Shaping a nanobody against a Planctomycetia enoyl-CoA hydratase/isomerase family protein

The starting design is a nanobody that meets this enzyme with all three CDR loops. CDR1 touches target T129 and Q133, CDR2 reaches from target S24 and I111 to the helix around Y250 and K253, and CDR3 lies against target R161, F162, A168 and E173. All structures and binding outcomes here are computed, not measured.

Target: MKNIIEVRKDVPSGTIVINNPASSNALTAFGLVQLREALDDLHQEKNVRAVILTGSQHIFCSGTDLKQLQSSLDSEQMLSEHQDTELLAELLMAMLRFPKPIIAALNGPAIGSGLALALAADFIIATETATLQCPEIHRGLVPGLTLGLLDFRMGGSIAARFGLLGAAMTPTEGKQLGLVHDIVDEELVWARAHQLAVDLAHGSAQAQQMCKRLLNETIAERLETTLTLGAAMVAASRTTSHATEGINAYLEKRSPEWD

Starting nanobody: QVQLQESGGGLVQAGGSLRLSCAASRSINGFNNLNWYRQPPGMQRELVATIDIVDFTFYADSVKGRFTISRDRARNTVYLQMNSLKPEDTGVYYCNARGYPSILSGREDYWGQGTQVTVSS

Co-folded model of the target and the binder:
Amino acid sequence: MKNIIEVRKDVPSGTIVINNPASSNALTAFGLVQLREALDDLHQEKNVRAVILTGSQHIFCSGTDLKQLQSSLDSEQMLSEHQDTELLAELLMAMLRFPKPIIAALNGPAIGSGLALALAADFIIATETATLQCPEIHRGLVPGLTLGLLDFRMGGSIAARFGLLGAAMTPTEGKQLGLVHDIVDEELVWARAHQLAVDLAHGSAQAQQMCKRLLNETIAERLETTLTLGAAMVAASRTTSHATEGINAYLEKRSPEWD
Amino acid sequence: QVQLQESGGGLVQAGGSLRLSCAASRSINGFNNLNWYRQPPGMQRELVATIDIVDFTFYADSVKGRFTISRDRARNTVYLQMNSLKPEDTGVYYCNARGYPSILSGREDYWGQGTQVTVSS
């Protein structure tokens, strides 16, 4: 298996790079395990004060590989798909509970569960091309993990636009709505995230840990339940005839027929 | 908000090649699908090729193996390389950039003006 998660330590930042360009930085079970290990590694580095999460090349993260998902829907691999969704839910909770700030440096689009990763970060720095996309409803799927995080970050009205309409958000719209901290040129996205890490390093690490816990603990009990139920809803949605049709239609570049 | 301009059309002999270009006035890296359509004389517009946000490509059966869609993200340009052209490929070719509905401003669906391709026997 190839390593698809790279770790770079440029104190006071530690950077995690999703580097799976053949799949546009899609998440795999192996990648989720590596991401969790990278977070643990950067936690142990005393001089790392913030974690930067970014993708390689032109995409932050494309989410679930729908071609791989299509092939697994007709087999005994359904239990394996549910386990992968649970791994993602556990990673998202680990990010929300991570004792250092996490900065999502969106070098390009964040799609589906890739958007969930960005939403689990404490800050988002984006390029102008970094659209935030929640396309699951167009594919007969449910954005169960992403929807809970959207509600947490932006409230139910915006979350409904993503989950029910399948909308996209530009970085400019994200900044207008308070989700995106700053928008920069593509070549500067890491540097801007690193500068934020430098600014964060001026504060008390212990106080920041307590503040992040307080911010997230107001919904931590409900968020953990929501992500657990969301993972089950993702898995359940994958068993429907609409998911089969929606995935096939996407891969065939045709309109789905929901009858 | 996004303007698309096709170029590269023209008259070509059967068996020949053409390369169409579609220049965008702004970045097209965030659109879900970048498409080429064509409208043959007296017929409805039909999808020819698609390249999506993750560079997955799709081709209509009538052009598979002969046409190749690609893009240059830095130049905001989409290309259609058309080889082994047949008289049946004659028509107006349109570039299309399509997104999901924008959270604040609704659906983004942009079309170019079209470029004529004529393949003579």

Numbering is sequential along each chain, with no antibody scheme. Each mutant is made from, and compared with, the best so far, called the working design.

1. What does F58D/P101I do, in CDR2 and CDR3? It is predicted to bind worse and is dropped. F58 originally rests on target E252 and K253, and P101 on target L165, with a backbone hydrogen bond to A168. The mutant has no reliable pose, so neither mutation can be singled out.

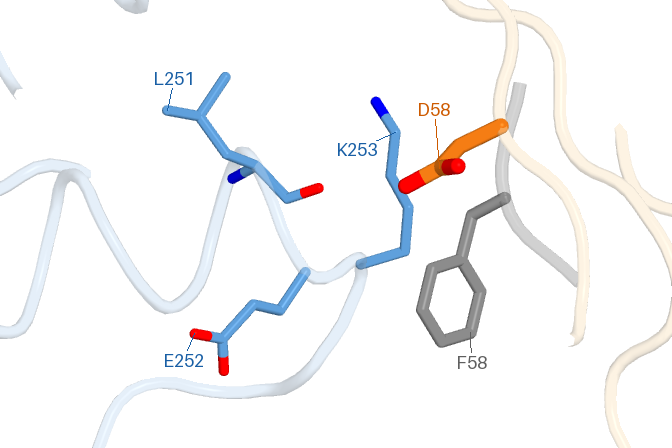
F58D beside target L251, E252 and K253, with the old side chain gray, the new one orange and the target blue. Only one of the repeated predictions is pictured each time, with dashes for its possible hydrogen bonds; the text counts only contacts that most of the models share.

2. What about N32D/F58N, in CDR1 and CDR2? This is a large predicted gain, and it becomes the working design. D32 keeps the asparagine's hydrogen bond to target Q133. N58 still lies against target K253 and now hydrogen-bonds to the backbone of E252, which a phenylalanine side chain cannot do. That bond may help, but the mutations share the credit.

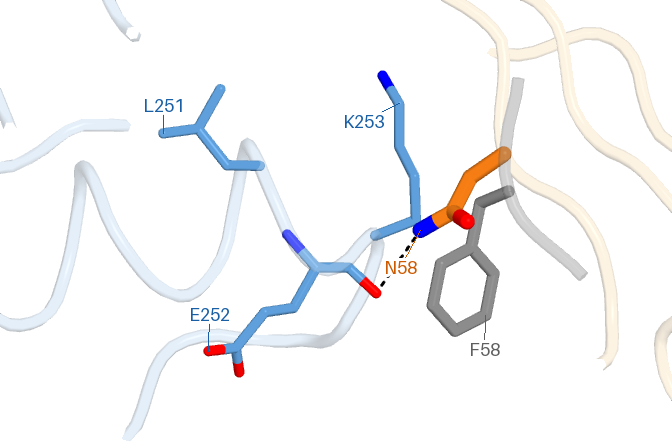
F58N with target L251, E252 and K253.

3. How does D52Q/Y100T fare, in CDR2 and CDR3? It is far less likely to bind, by the model, and is discarded. D52 had a hydrogen bond to target Y250 and a salt bridge to K253, while Y100 lay against target H138, L165 and A167. Losing the charge or the ring could matter, but no dependable pose emerges to show which.

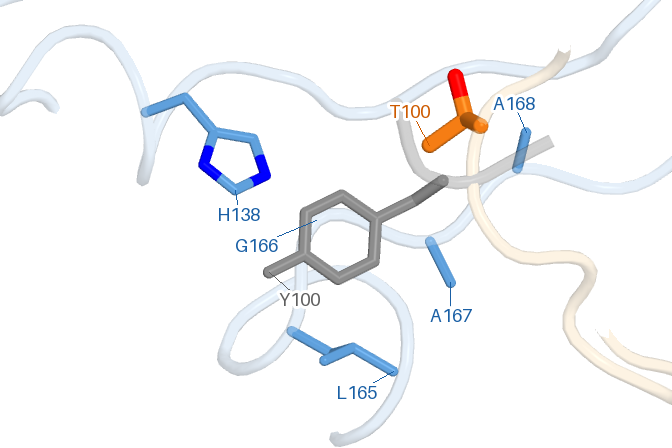
Y100T with target H138 and L165 through A168.

4. What happens with N33D alone, in CDR1? It is expected to enhance affinity and is carried forward. The asparagine only grazes target K253, whereas the aspartate forms a salt bridge with it, joining D52. The shape hardly changes, so the added charge is the likely cause.

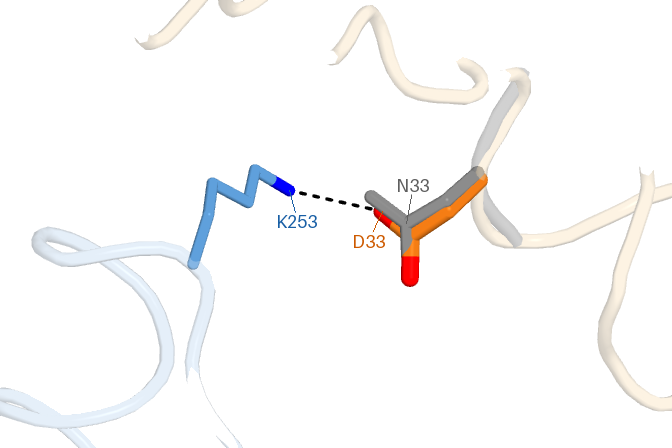
N33D beside target K253.

5. Can positions 52 and 100 take D52G/Y100L? The result is a predicted loss, so the working design stands. Glycine gives up the bonds to target Y250 and K253. Leucine shifts toward target Q133 and P135, losing the backbone hydrogen bond to A168, and binder D32 lets go of Q133. Either mutation could be responsible.

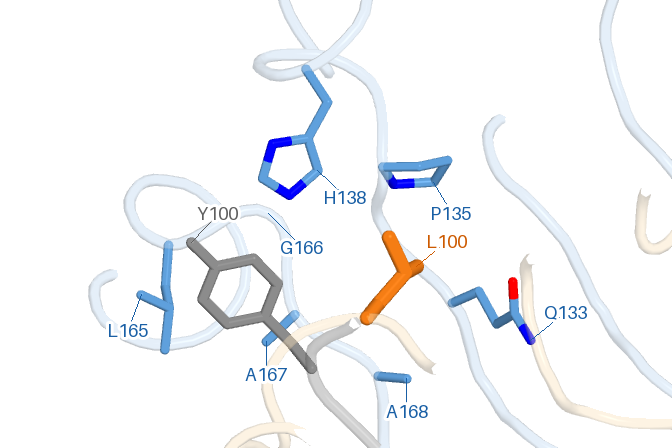
Y100L with target Q133, P135, H138 and L165 through A168.

6. Does one carbon matter, as in I103V in CDR3? This mutant is predicted to bind worse and is set aside. Valine keeps the backbone hydrogen bonds to target R161 and A168 and still touches F162 and M169, but loses A167 and E173. The shorter side chain probably fills this partly hydrophobic site less well.

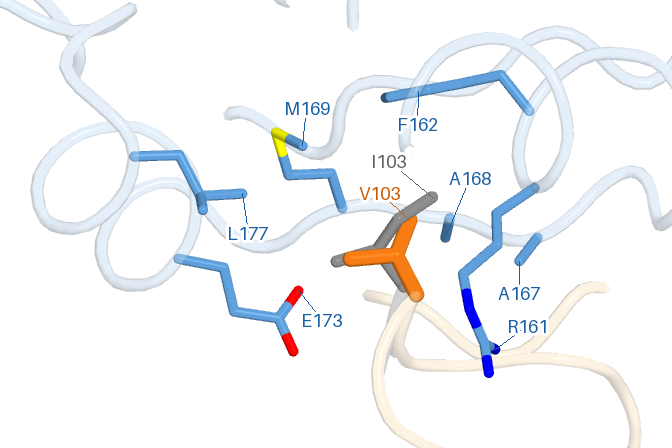
I103V with target R161, F162, A167, A168, M169, E173 and L177.

7. What follows from S102G/I103R in the same loop? It is expected to reduce affinity and is not kept. Glycine loses the serine's hydrogen bond to target E173. Arginine gives up the isoleucine's backbone bonds and its contacts with target F162 and M169, and sits near R161, where the like charges plausibly repel.

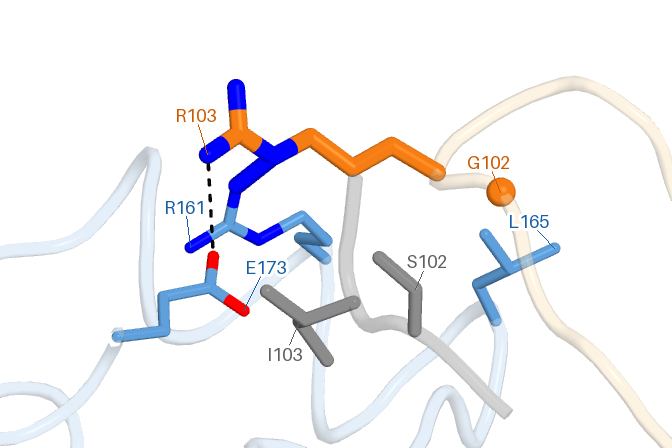
S102G/I103R with target R161, L165 and E173, the old binder overlaid on the new pose.

8. And V54W/Y100E, in CDR2 and CDR3? The pair is predicted to bind much worse and is dropped. V54 had nestled against target S62 and I111, its backbone bonded to S24. Tryptophan may be too bulky there, or glutamate a poor substitute for the ring beside target H138. With no trustworthy pose, both remain guesses.

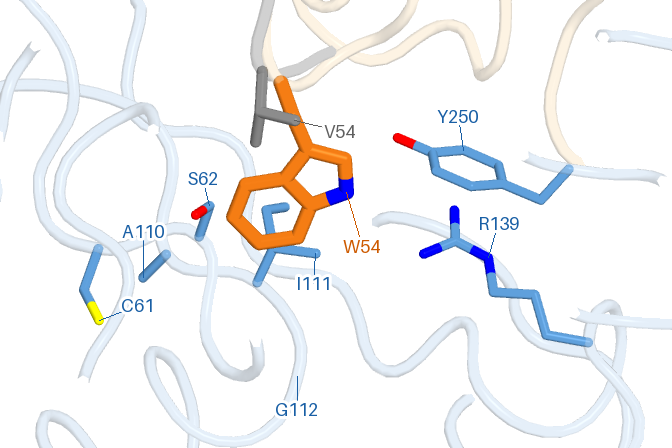
V54W with target C61, S62, A110, I111, G112, R139 and Y250, the mutant overlaid on the earlier design's pose.

9. How does CDR3 respond to S102F/I103F? The mutant is less likely to bind, by the model, and is left behind. F102 trades the hydrogen bond to target E173 for contact with T170. F103 keeps the backbone bonds and reaches target I158 and L177, but no longer packs against A167 or E173. Reaching new hydrophobic residues apparently does not ensure a better fit.

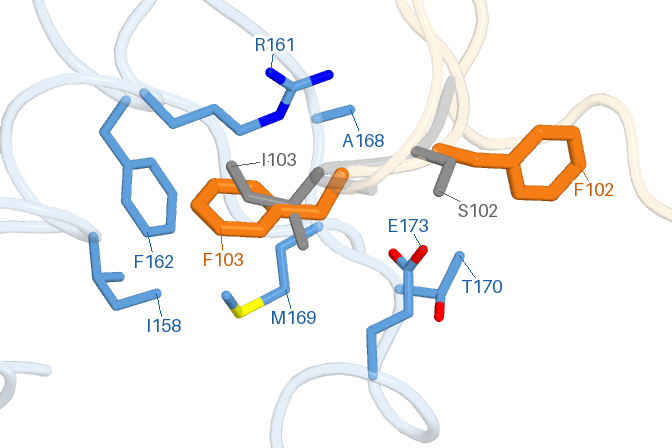
S102F/I103F with target I158, R161, F162, A168, M169, T170 and E173.

10. What if CDR3 takes on charges with P101K/S105D? A large predicted loss follows, and neither is kept. P101 only brushes target A168 and T170, S105 only brushes R161 and L165, and their replacements find no stable partner. Such light contacts do not explain the drop, though proline may help hold the loop's shape.

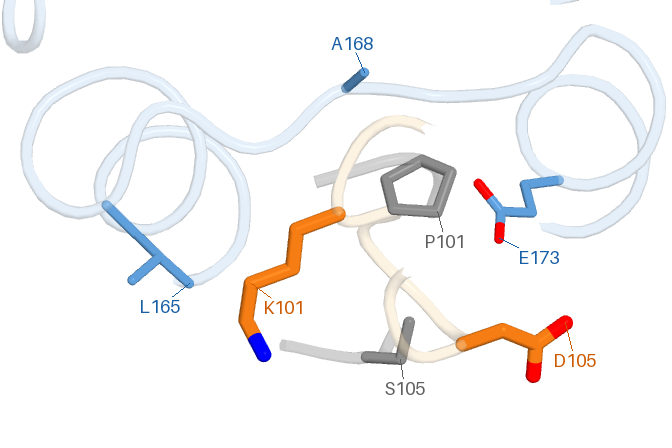
P101K/S105D with target L165, A168 and E173.

11. What comes of L104Y/R107Y, also in CDR3? It is predicted to bind better and becomes the working design. Y104 rests on target E173 as leucine did, and neither residue at 107 holds a contact. Binder I103 even loses some packing against target R161 and A167, so the contacts leave this result unexplained.

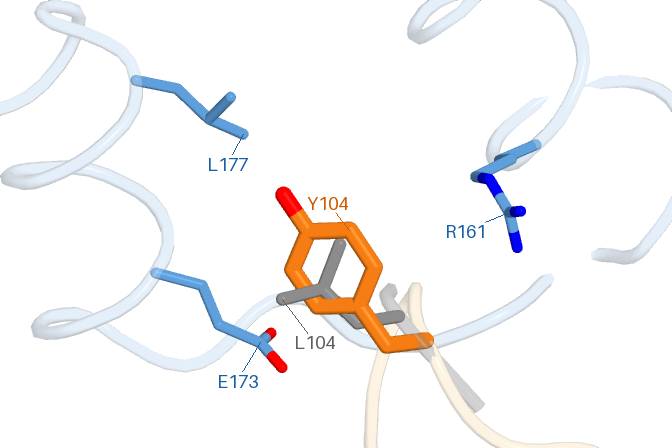
L104Y with target R161, E173 and L177.

12. Where does F56Y/Y100R lead, in CDR2 and CDR3? Predicted binding is about the same, and the working design stays. Y56 keeps the ring against target Y250, L251 and K253 and adds a hydrogen bond to the L251 backbone. R100 loses target H138 but keeps A167 and the backbone bond to A168. Both may be tolerated, or their effects may cancel.

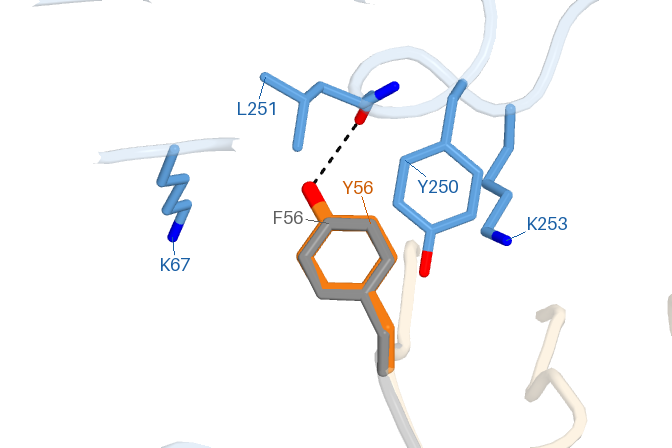
F56Y with target K67, Y250, L251 and K253.

13. What about V54S/N58W, both in CDR2? Expected affinity hardly changes, so neither is adopted. Serine keeps the backbone bond to target S24 but loses the packing on S62 and I111. Tryptophan, like asparagine, donates a hydrogen bond to the target E252 backbone, and it adds packing there that may compensate.

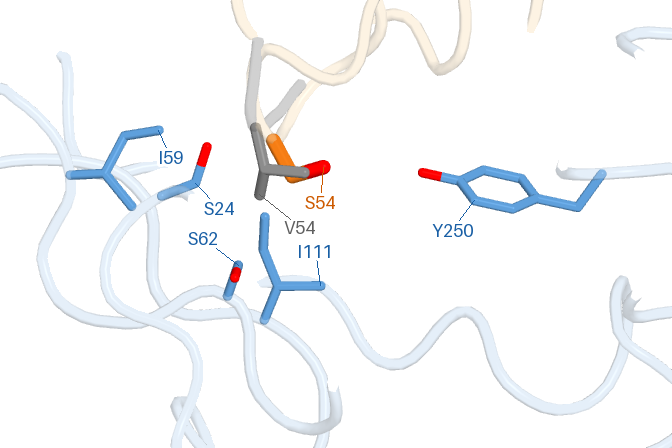
V54S with target S24, I59, S62, I111 and Y250.

14. What do the histidines of I53H/S102H do, in CDR2 and CDR3? The mutant is about as likely to bind, by the model, and the working design is unchanged. Position 53 exchanges packing on target P109 and I111 for a hydrogen bond to Q133 and contact with P135. H102 loses the hydrogen bond to target E173, which suggests that this bond is not essential.

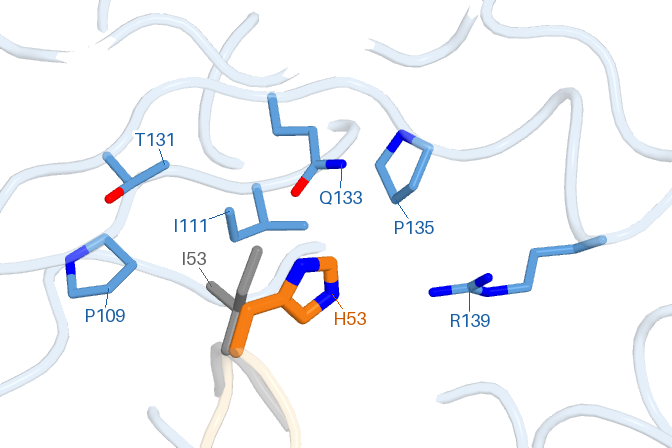
I53H with target P109, I111, T131, Q133, P135 and R139.

The best design is mutant 11, which carries N32D/N33D/F58N/L104Y/R107Y. It is predicted to bind far better than the start, with a confidently modelled interface.

Final nanobody: QVQLQESGGGLVQAGGSLRLSCAASRSINGFDDLNWYRQPPGMQRELVATIDIVDFTNYADSVKGRFTISRDRARNTVYLQMNSLKPEDTGVYYCNARGYPSIYSGYEDYWGQGTQVTVSS

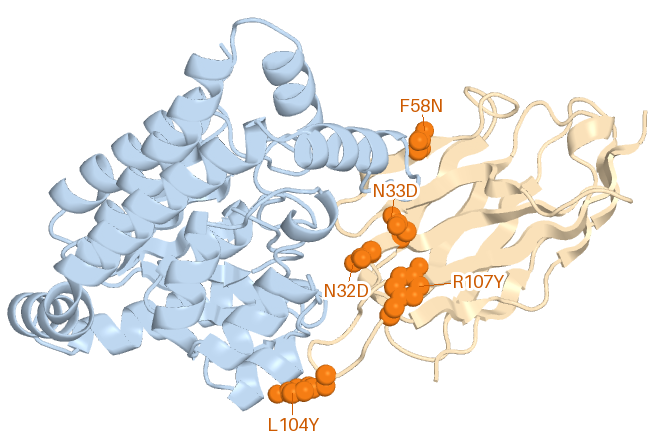
The final complex, with the target pale blue, the binder pale orange and side chains changed from the start as orange spheres.

What does this target want? The predictions favor aspartates at binder 33 and 52 around target K253, with an aromatic ring at 56 and a hydrogen-bond donor at 58 facing the E252 backbone. They favor isoleucine at 103, against target F162 and M169, and backbone bonds from 100 and 103 to target A168. D32, which bonds to target Q133, and the tyrosines at 104 and 107 belong to favored pairs, though their separate contributions are unknown.

The predictions argue against shortening I103. Less certainly, since these mutations come in pairs, they disfavor arginine or phenylalanine at 103, removing the charge at 52, replacing P101, tryptophan at 54, aspartate at 58 or 105, and threonine, leucine or glutamate at 100.